# Designing a minibinder against a CIA30 family protein

A methionine on a short stretch of helix is the landmark of this site on the target, a CIA30 family protein from Alphaproteobacteria. Around it lie strand residues, glycine-containing loops and, farther along, a proline-tryptophan pair and several arginines.

Target sequence: MNGLELSWELVTDRVMGGVSNGQIEQAVINGRPATRMTGRVSLDNNGGFIQIAADLPPPPSGAKGVALELTGNAETYNIHLRTSDITRPWQSFRQAFTAPSEWTLCHFDFGDFDAHRTAEPLRPGNIRRIGIVAIGRVFDADAAVTSVSYY

Starting minibinder, 85 residues: MSEKFSKKELLEIALEVAESGTFSDRQLEALFMMAEAGNTNVKGYEDKKFKVGNFIVTKKEIILSIQVMMDEFDIYDEPVEYLNQ

Backbone model:
């Protein structure tokens, strides 16, 4: 159905003195208007990430997951979800994916997210934020998203 | 491990980083994601000192304190009472 209208923002390790070189761009990629995250992840200066993130509205009742239409450079990234149930900056719910070389509708079932640093379950009605995250190793990030929807 | 701070002090520093209001939300996000990156080869480009509660710490000591907290408290919300002992 209709994708969500999200305000993506770039967040990198540079806000605390890392040196990863990230960019966010609105572009048309293979005929699709998209948000594109590019850059080089650097571990220097205690850095090691580039992400784009956006606030999410809560899903409709009965939603099973979040679907993102994605393309990129075949590197591994993470989807991070945050809920109002987690109160600490180190907590999230996470699922890895490999960015497909062609636009692909990727499904991220709520049941497949791993809780990170919390005993709280993922409660879909409390979702408030999503991130597409390049983290933890030196590599060139190139991933784009054209749509986000619940399913 | 830091020789300057005990484990208890490192845990207190991490709590104060999260609670003090010294850092914006984006700075907090970056600090915790940097700790998760696991980079132990700190280049030390920043000589900046931070006042976090009653501690004066470097970026390296902040990252270490967060890593110690993450290892100590694994996947659970930590009770405030535990850290205040």

All structures and binding outcomes here come from computation, not measurement.

At the start, the binder's second helix lies across target Met16, Phe49, Ile135, Pro89 and Trp90, with other helices and loops touching the margins. Each variant carries mutations in the binder and is compared with the parent sequence, the best design up to that point.

## 1. E29L + N39Y

Binder Glu29, on helix 2, hydrogen-bonds to target Gln51. Binder Asn39, in the following loop, rests against target Leu43 and hydrogen-bonds to its backbone. In this binder, E29L + N39Y is predicted to reduce binding sharply. No reliable complex emerges. Both polar side chains give way to more hydrophobic ones, but their effects cannot be separated here.

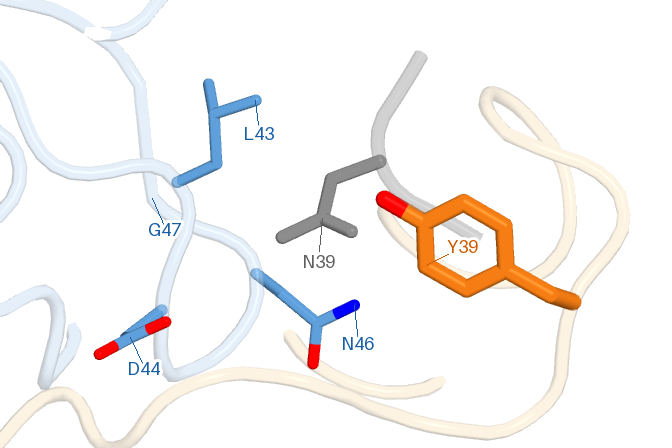
N39Y overlaid on the parent pose near target Leu43 and Asn46, with the old side chain gray, the new one orange and target residues blue. Here and below, any dashes link polar atoms that lie close in one sampled model; only those that persist from model to model count as bonds in the text.

## 2. G44F

Binder Gly44 sits in a loop without steady target contact. Adding G44F should make binding much weaker. The variant finds no convincing placement. Glycine allows backbone angles that phenylalanine disfavors, so the loop's shape may be what suffers.

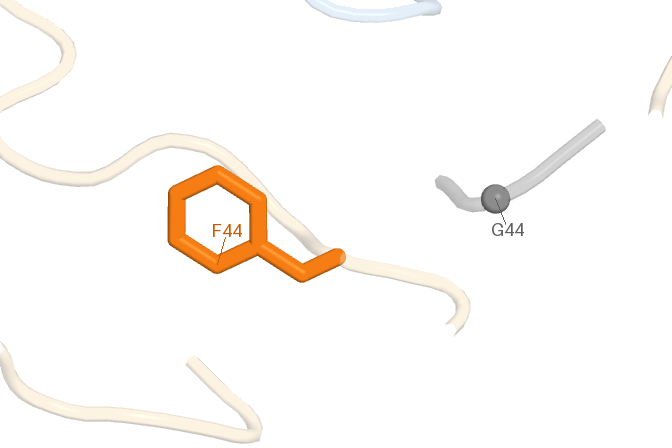
G44F overlaid on the parent pose, with no target residue near enough to draw.

## 3. F50L + M69F

Binder Phe50, on a strand, presses against target Met16, while binder Met69, on helix 3, meets target Trp90. Modelled engagement of the target by F50L + M69F wanes steeply, leaving the pose uncertain. Both positions stay hydrophobic, which suggests that shape matters in at least one of them.

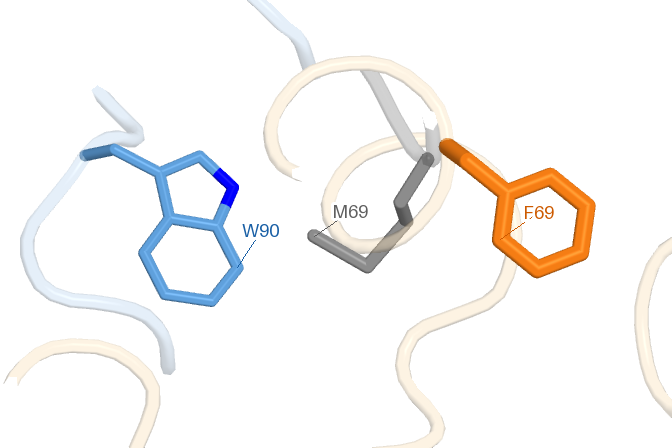
M69F beside target Trp90.

## 4. N39H + F50L

This variant alters binder Asn39, the partner of target Leu43's backbone, and binder Phe50, next to target Met16. It should bind far less tightly than the parent sequence. No dependable structure results. Each position has now appeared in two unfavorable pairs, but never alone, so either could be responsible.

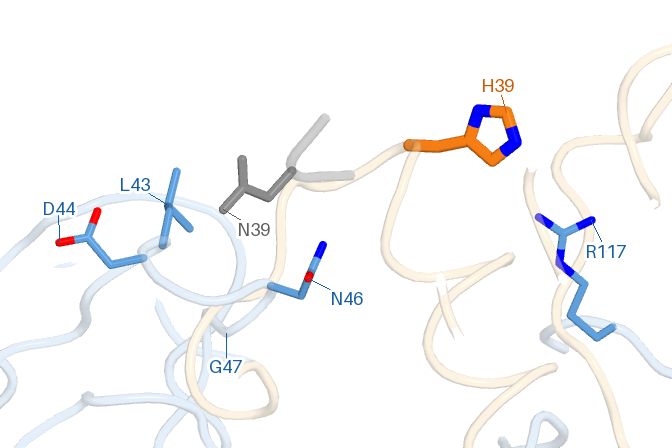
N39H overlaid on the parent pose near target Leu43, Asp44 and Asn46.

## 5. M33Q + M34H

On helix 2, binder Met33 touches target Phe49, Gln51, Val133 and Ile135, and binder Met34 lies among target Asp13, Met16, Asn46, Gly47 and Phe49. Predicted binding places M33Q + M34H far below the parent sequence, with no trustworthy pose. Polar groups probably pay a heavy price for shedding water on this largely nonpolar patch, though neither mutation is isolated.

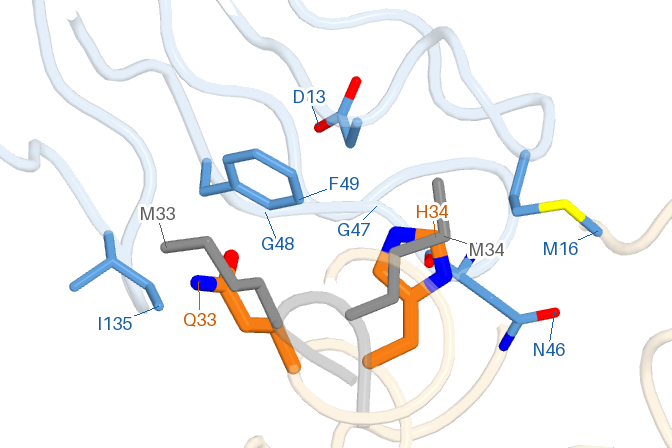
M33Q and M34H among target Met16, Asn46, Phe49 and Ile135.

## 6. K43N

Binder Lys43 reaches from a loop to lie against target Asp44. Set against the parent sequence, K43N has far inferior predicted binding. The complex is unresolved. Asparagine is shorter and uncharged, so it may lose both reach and attraction to the aspartate.

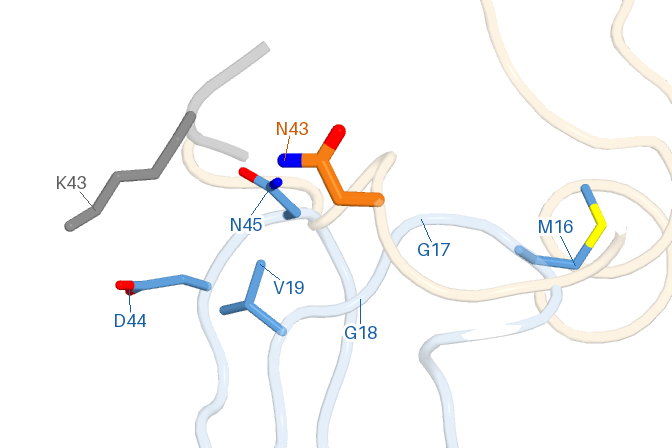
K43N overlaid on the parent pose near target Asp44 and Asn45.

## 7. M34L + V42D

Binder Met34 sits between target Met16, Phe49 and Asn46, and the binder's loop residue Val42 also touches that asparagine. In this binder, M34L + V42D is expected to cut binding severely. No credible docking remains. Branched leucine may fit poorly where flexible methionine lay, or the new charge may disturb the loop.

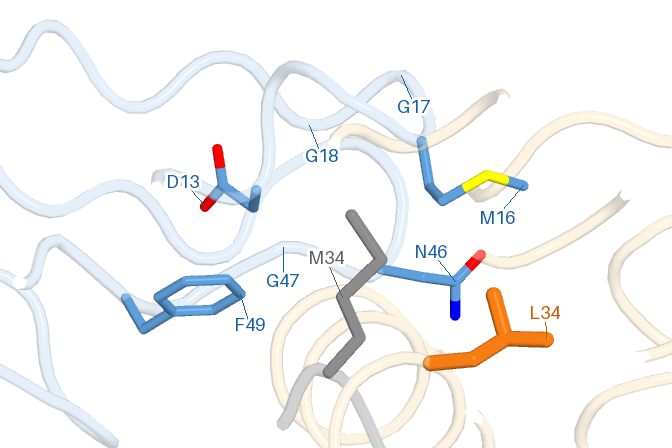
M34L overlaid on the parent pose among target Asp13, Met16, Asn46 and Phe49.

## 8. D74W

Binder Asp74, in the loop after helix 3, only grazes target Arg117. Adding D74W should make binding far weaker. The variant has no settled position on the target. So faint a contact explains little, although losing negative charge near an arginine could contribute.

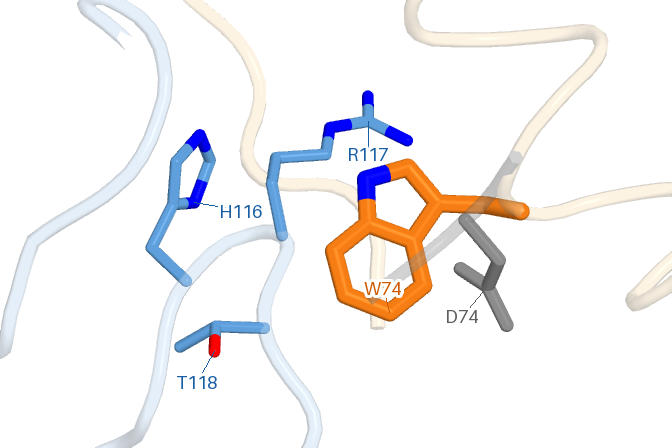
D74W overlaid on the parent pose near target His116, Arg117 and Thr118.

## 9. K59R

Binder Lys59, on helix 3, hydrogen-bonds to the backbone of target Met16 and Asn45 and leans on target Asn46. Computed engagement by K59R falls substantially. Arginine keeps only the Met16 bond, the pose shifts, and binder Val42 and Phe50 lose their contacts with target Asn46 and Met16, respectively. Since the charge is unchanged, lysine's compact tip probably suits these backbone groups better than a broad guanidinium.

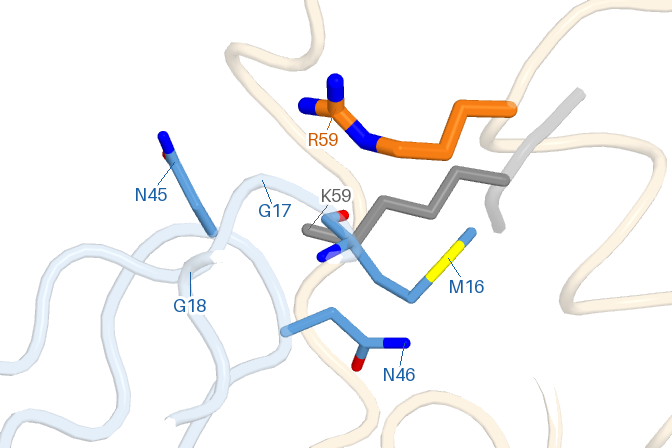
K59R near target Met16, Gly17, Asn45 and Asn46.

## 10. I63S

Binder Ile63, a turn farther along helix 3, rests on target Asn46. The I63S variant should bind much less tightly than the parent sequence. Its placement is unreliable. Small, polar serine likely removes packing that supports the contact, the binder's own fold, or both.

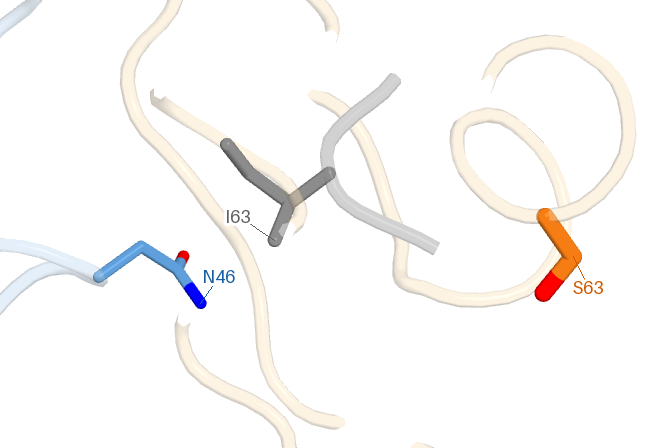
I63S overlaid on the parent pose beside target Asn46.

## 11. M70N

Binder Met70, on helix 3, lies against target Arg117 and hydrogen-bonds to it through its own backbone. Predicted binding places M70N far above the parent sequence, and this variant becomes the new parent.

Asn70 still touches and hydrogen-bonds to target Arg117. Elsewhere, binder Asp25 gains contact with target Pro89, binder Arg26 with target Val15, and binder Glu36 with target Ile135, while binder Val42 leaves target Asn46. A compact, neutral amide may suit the arginine's surroundings and let helix 2 seat more fully.

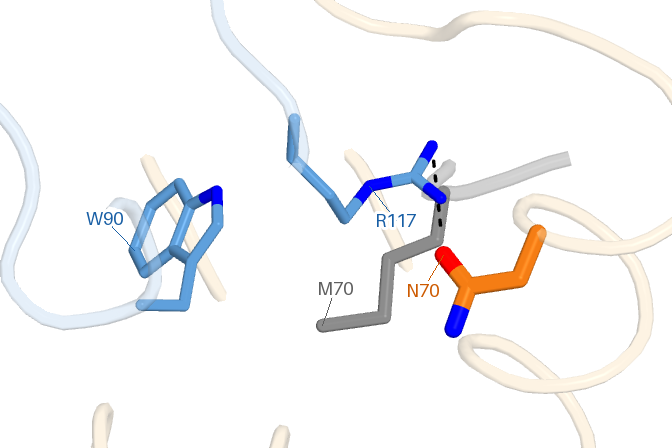
M70N with target Trp90 and Arg117.

## 12. M33L

In the new parent sequence, binder Met33 covers target Phe49 and Ile135. Set against that parent, M33L is predicted to be far inferior. Leucine touches the same residues, but the pose moves and binder Arg26 loses target Val15. An unbranched chain seems to fit this surface in a way that hydrophobicity alone cannot reproduce.

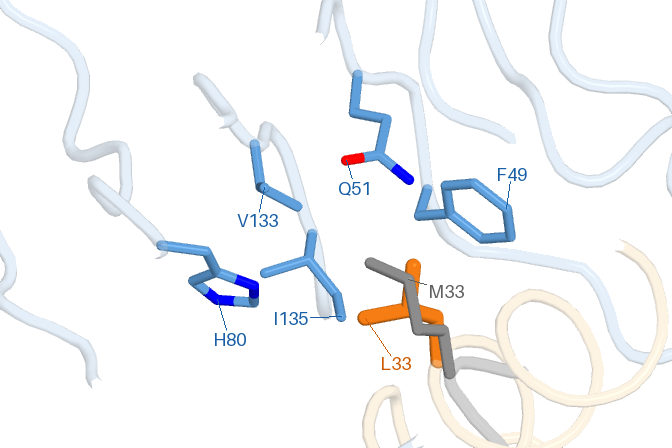
M33L facing target Phe49, Gln51, Val133 and Ile135.

## 13. N70D

Binder Asn70 touches and hydrogen-bonds to target Arg117. In this binder, N70D is predicted to reduce binding drastically. No convincing complex forms, although aspartate might seem a natural partner for arginine. The contacts leave this unexplained, but the charge may be costly to bury or may repel nearby acidic binder residues.

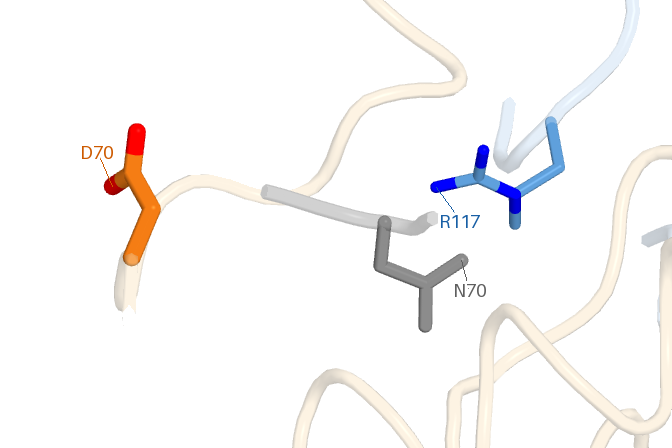
N70D overlaid on the parent pose beside target Arg117.

## 14. E29A

Binder Glu29 hydrogen-bonds to target Gln51 and now also touches target Pro89. Adding E29A should make binding about the same, so the parent sequence stays. Alanine keeps the proline contact and loses the hydrogen bond. Binder Arg26 leaves target Val11, while binder Asp74, Ile75 and Tyr76 gain contacts around target Arg117 and Thr118. The Gln51 bond appears dispensable, or is offset by these gains.

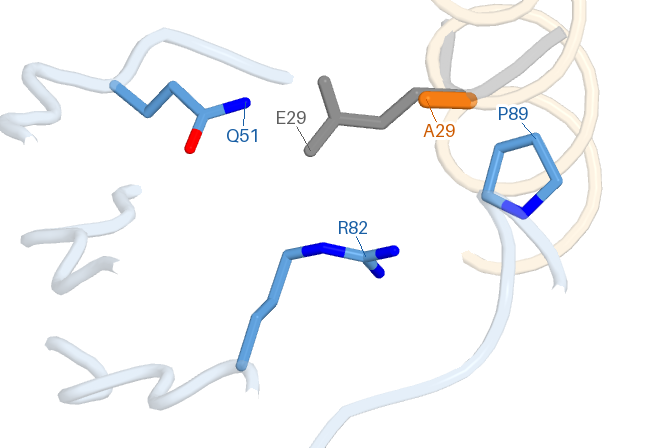
E29A near target Gln51, Arg82 and Pro89.

## 15. R26Y

Binder Arg26, on helix 2, forms a salt bridge with target Glu9 and touches target Val11 and Val15, but lies near the like charge of target Arg129. Modelled engagement by R26Y persists roughly unchanged, and the mutation is not carried forward. Tyrosine hydrogen-bonds to target Glu9 and rests on it and Val11, while binder Asp74 and Ile75 pick up target Arg117 and Thr118. Relief from repulsion may balance the lost salt bridge.

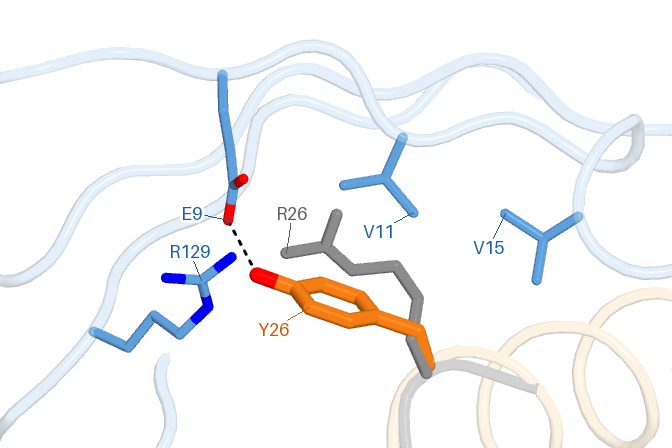
R26Y among target Glu9, Val11, Val15 and Arg129.

## 16. A30W

Binder Ala30, in the middle of helix 2, nestles against target Val15, Met16 and Phe49. The A30W variant should bind far less tightly than the parent sequence.

Tryptophan keeps those contacts, reaches target Asn46 and hydrogen-bonds to the backbone of target Asp13. Binder Asn39 also gains a bond to the backbone of target Gly47. However, binder Met34 loses target Asp13, Met16 and Phe49. The large ring apparently makes its contacts by displacing a better-fitting neighbor.

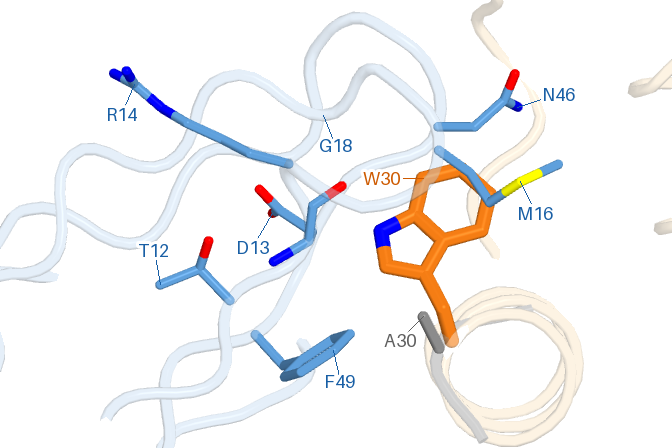
A30W among target Asp13, Met16, Asn46 and Phe49.

## 17. N41H

Binder Asn41 is a loop residue with no lasting target contact. Predicted binding places N41H far below the parent sequence, without a dependable pose. Interface contacts offer no explanation, though the asparagine may help shape its loop.

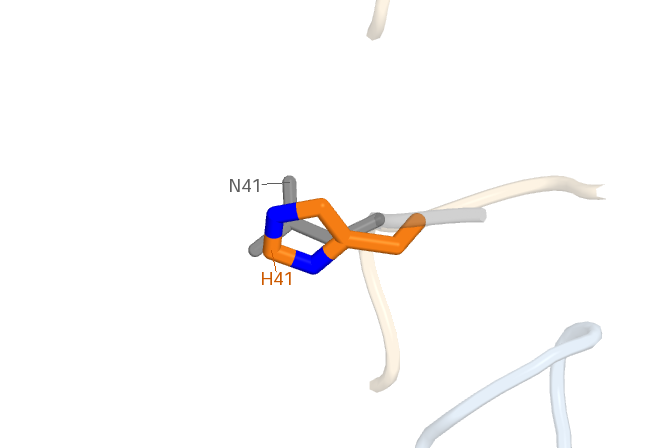
N41H, with no target residue near enough to draw.

## 18. F23H + Y76H

In separate loops, binder Phe23 lies on target Met16 and binder Tyr76 now lies on target Trp90. Set against the parent sequence, F23H + Y76H has far inferior computed binding, and its placement is uncertain. Histidine is smaller and more polar than either ring, and probably covers one or both nonpolar partners poorly.

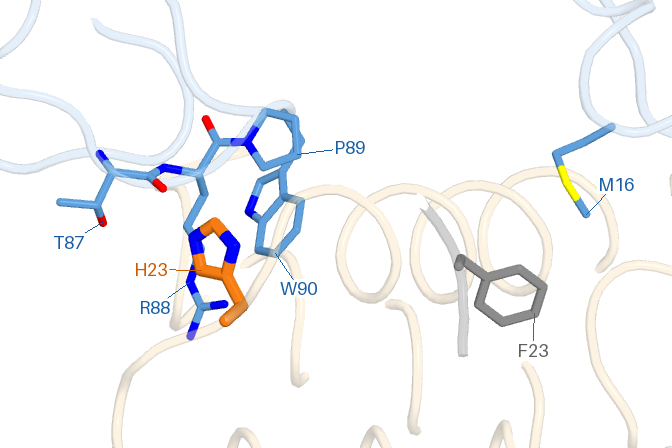
F23H overlaid on the parent pose, with target Met16, Pro89 and Trp90.

## 19. Y76F + D77E

Binder Tyr76 rests on target Trp90, while binder Asp77, on helix 4, just brushes target Thr118 and Ala119. In this binder, Y76F + D77E is predicted to boost binding, and both mutations are kept.

Binder Phe76 contacts target Arg88 as well as Trp90, and binder Glu77 forms a salt bridge with that arginine. A nonpolar ring and an acid with longer reach plausibly suit this corner, but their individual contributions are unknown.

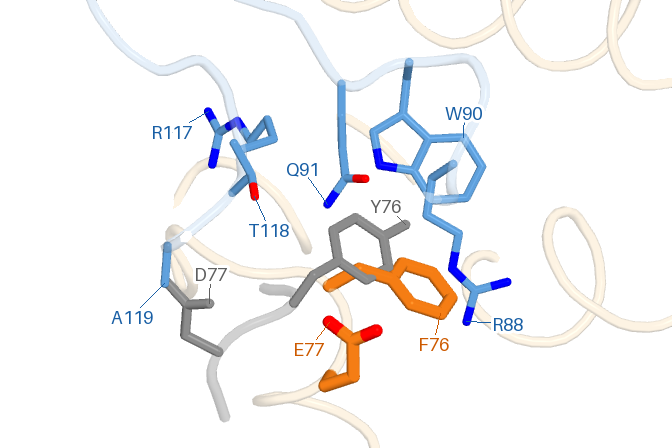
Y76F and D77E near target Arg88, Trp90, Thr118 and Ala119.

## What the target asks of a binder

The best design overall carries M70N + Y76F + D77E. Its modelled interface is confident, and its predicted binding is far better than that of the starting design.

Final sequence: MSEKFSKKELLEIALEVAESGTFSDRQLEALFMMAEAGNTNVKGYEDKKFKVGNFIVTKKEIILSIQVMNDEFDIFEEPVEYLNQ

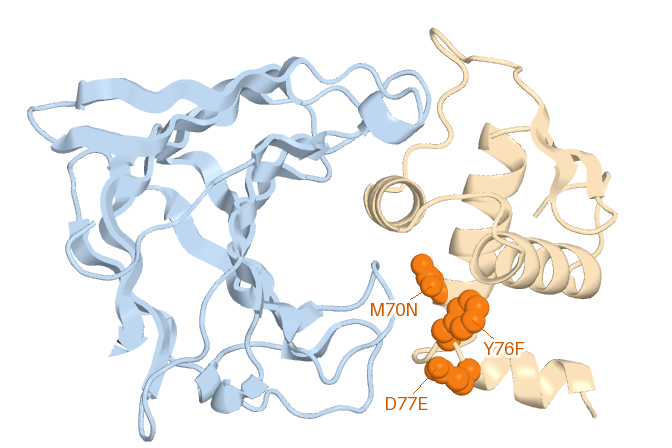
The final complex, with the target pale blue, the binder pale orange and the side chains that differ from the start shown as orange spheres.

The predictions favor a closely fitted nonpolar face on binder helix 2: small Ala30 and flexible Met33 and Met34 over target Met16, Phe49 and Ile135. Binder Phe23 and Phe50 also flank the target methionine, although they and Met34 were only mutated in pairs. Along the target's Asn45–Asn46 loop, the models prefer lysine at binder position 59 and isoleucine at 63.

At the other end, they favor neutral asparagine at binder position 70 against target Arg117, and phenylalanine at 76 together with glutamate at 77 around target Trp90 and Arg88. Binder Glu19 and Glu36 make salt bridges with target Arg88 and Arg94, respectively, but are untested. Binder positions 26 and 29 show some latitude, accepting tyrosine and alanine, respectively.

The predictions argue against bulk at binder position 30, polar replacements across the nonpolar face, and aspartate at 70. They also call for caution with the binder's loop residues Asn41, Lys43, Gly44 and Asp74, even where target contact is faint or absent. Seemingly conservative swaps such as M33L and K59R are computed to be costly, so exact side-chain shape appears to matter here as much as chemical class.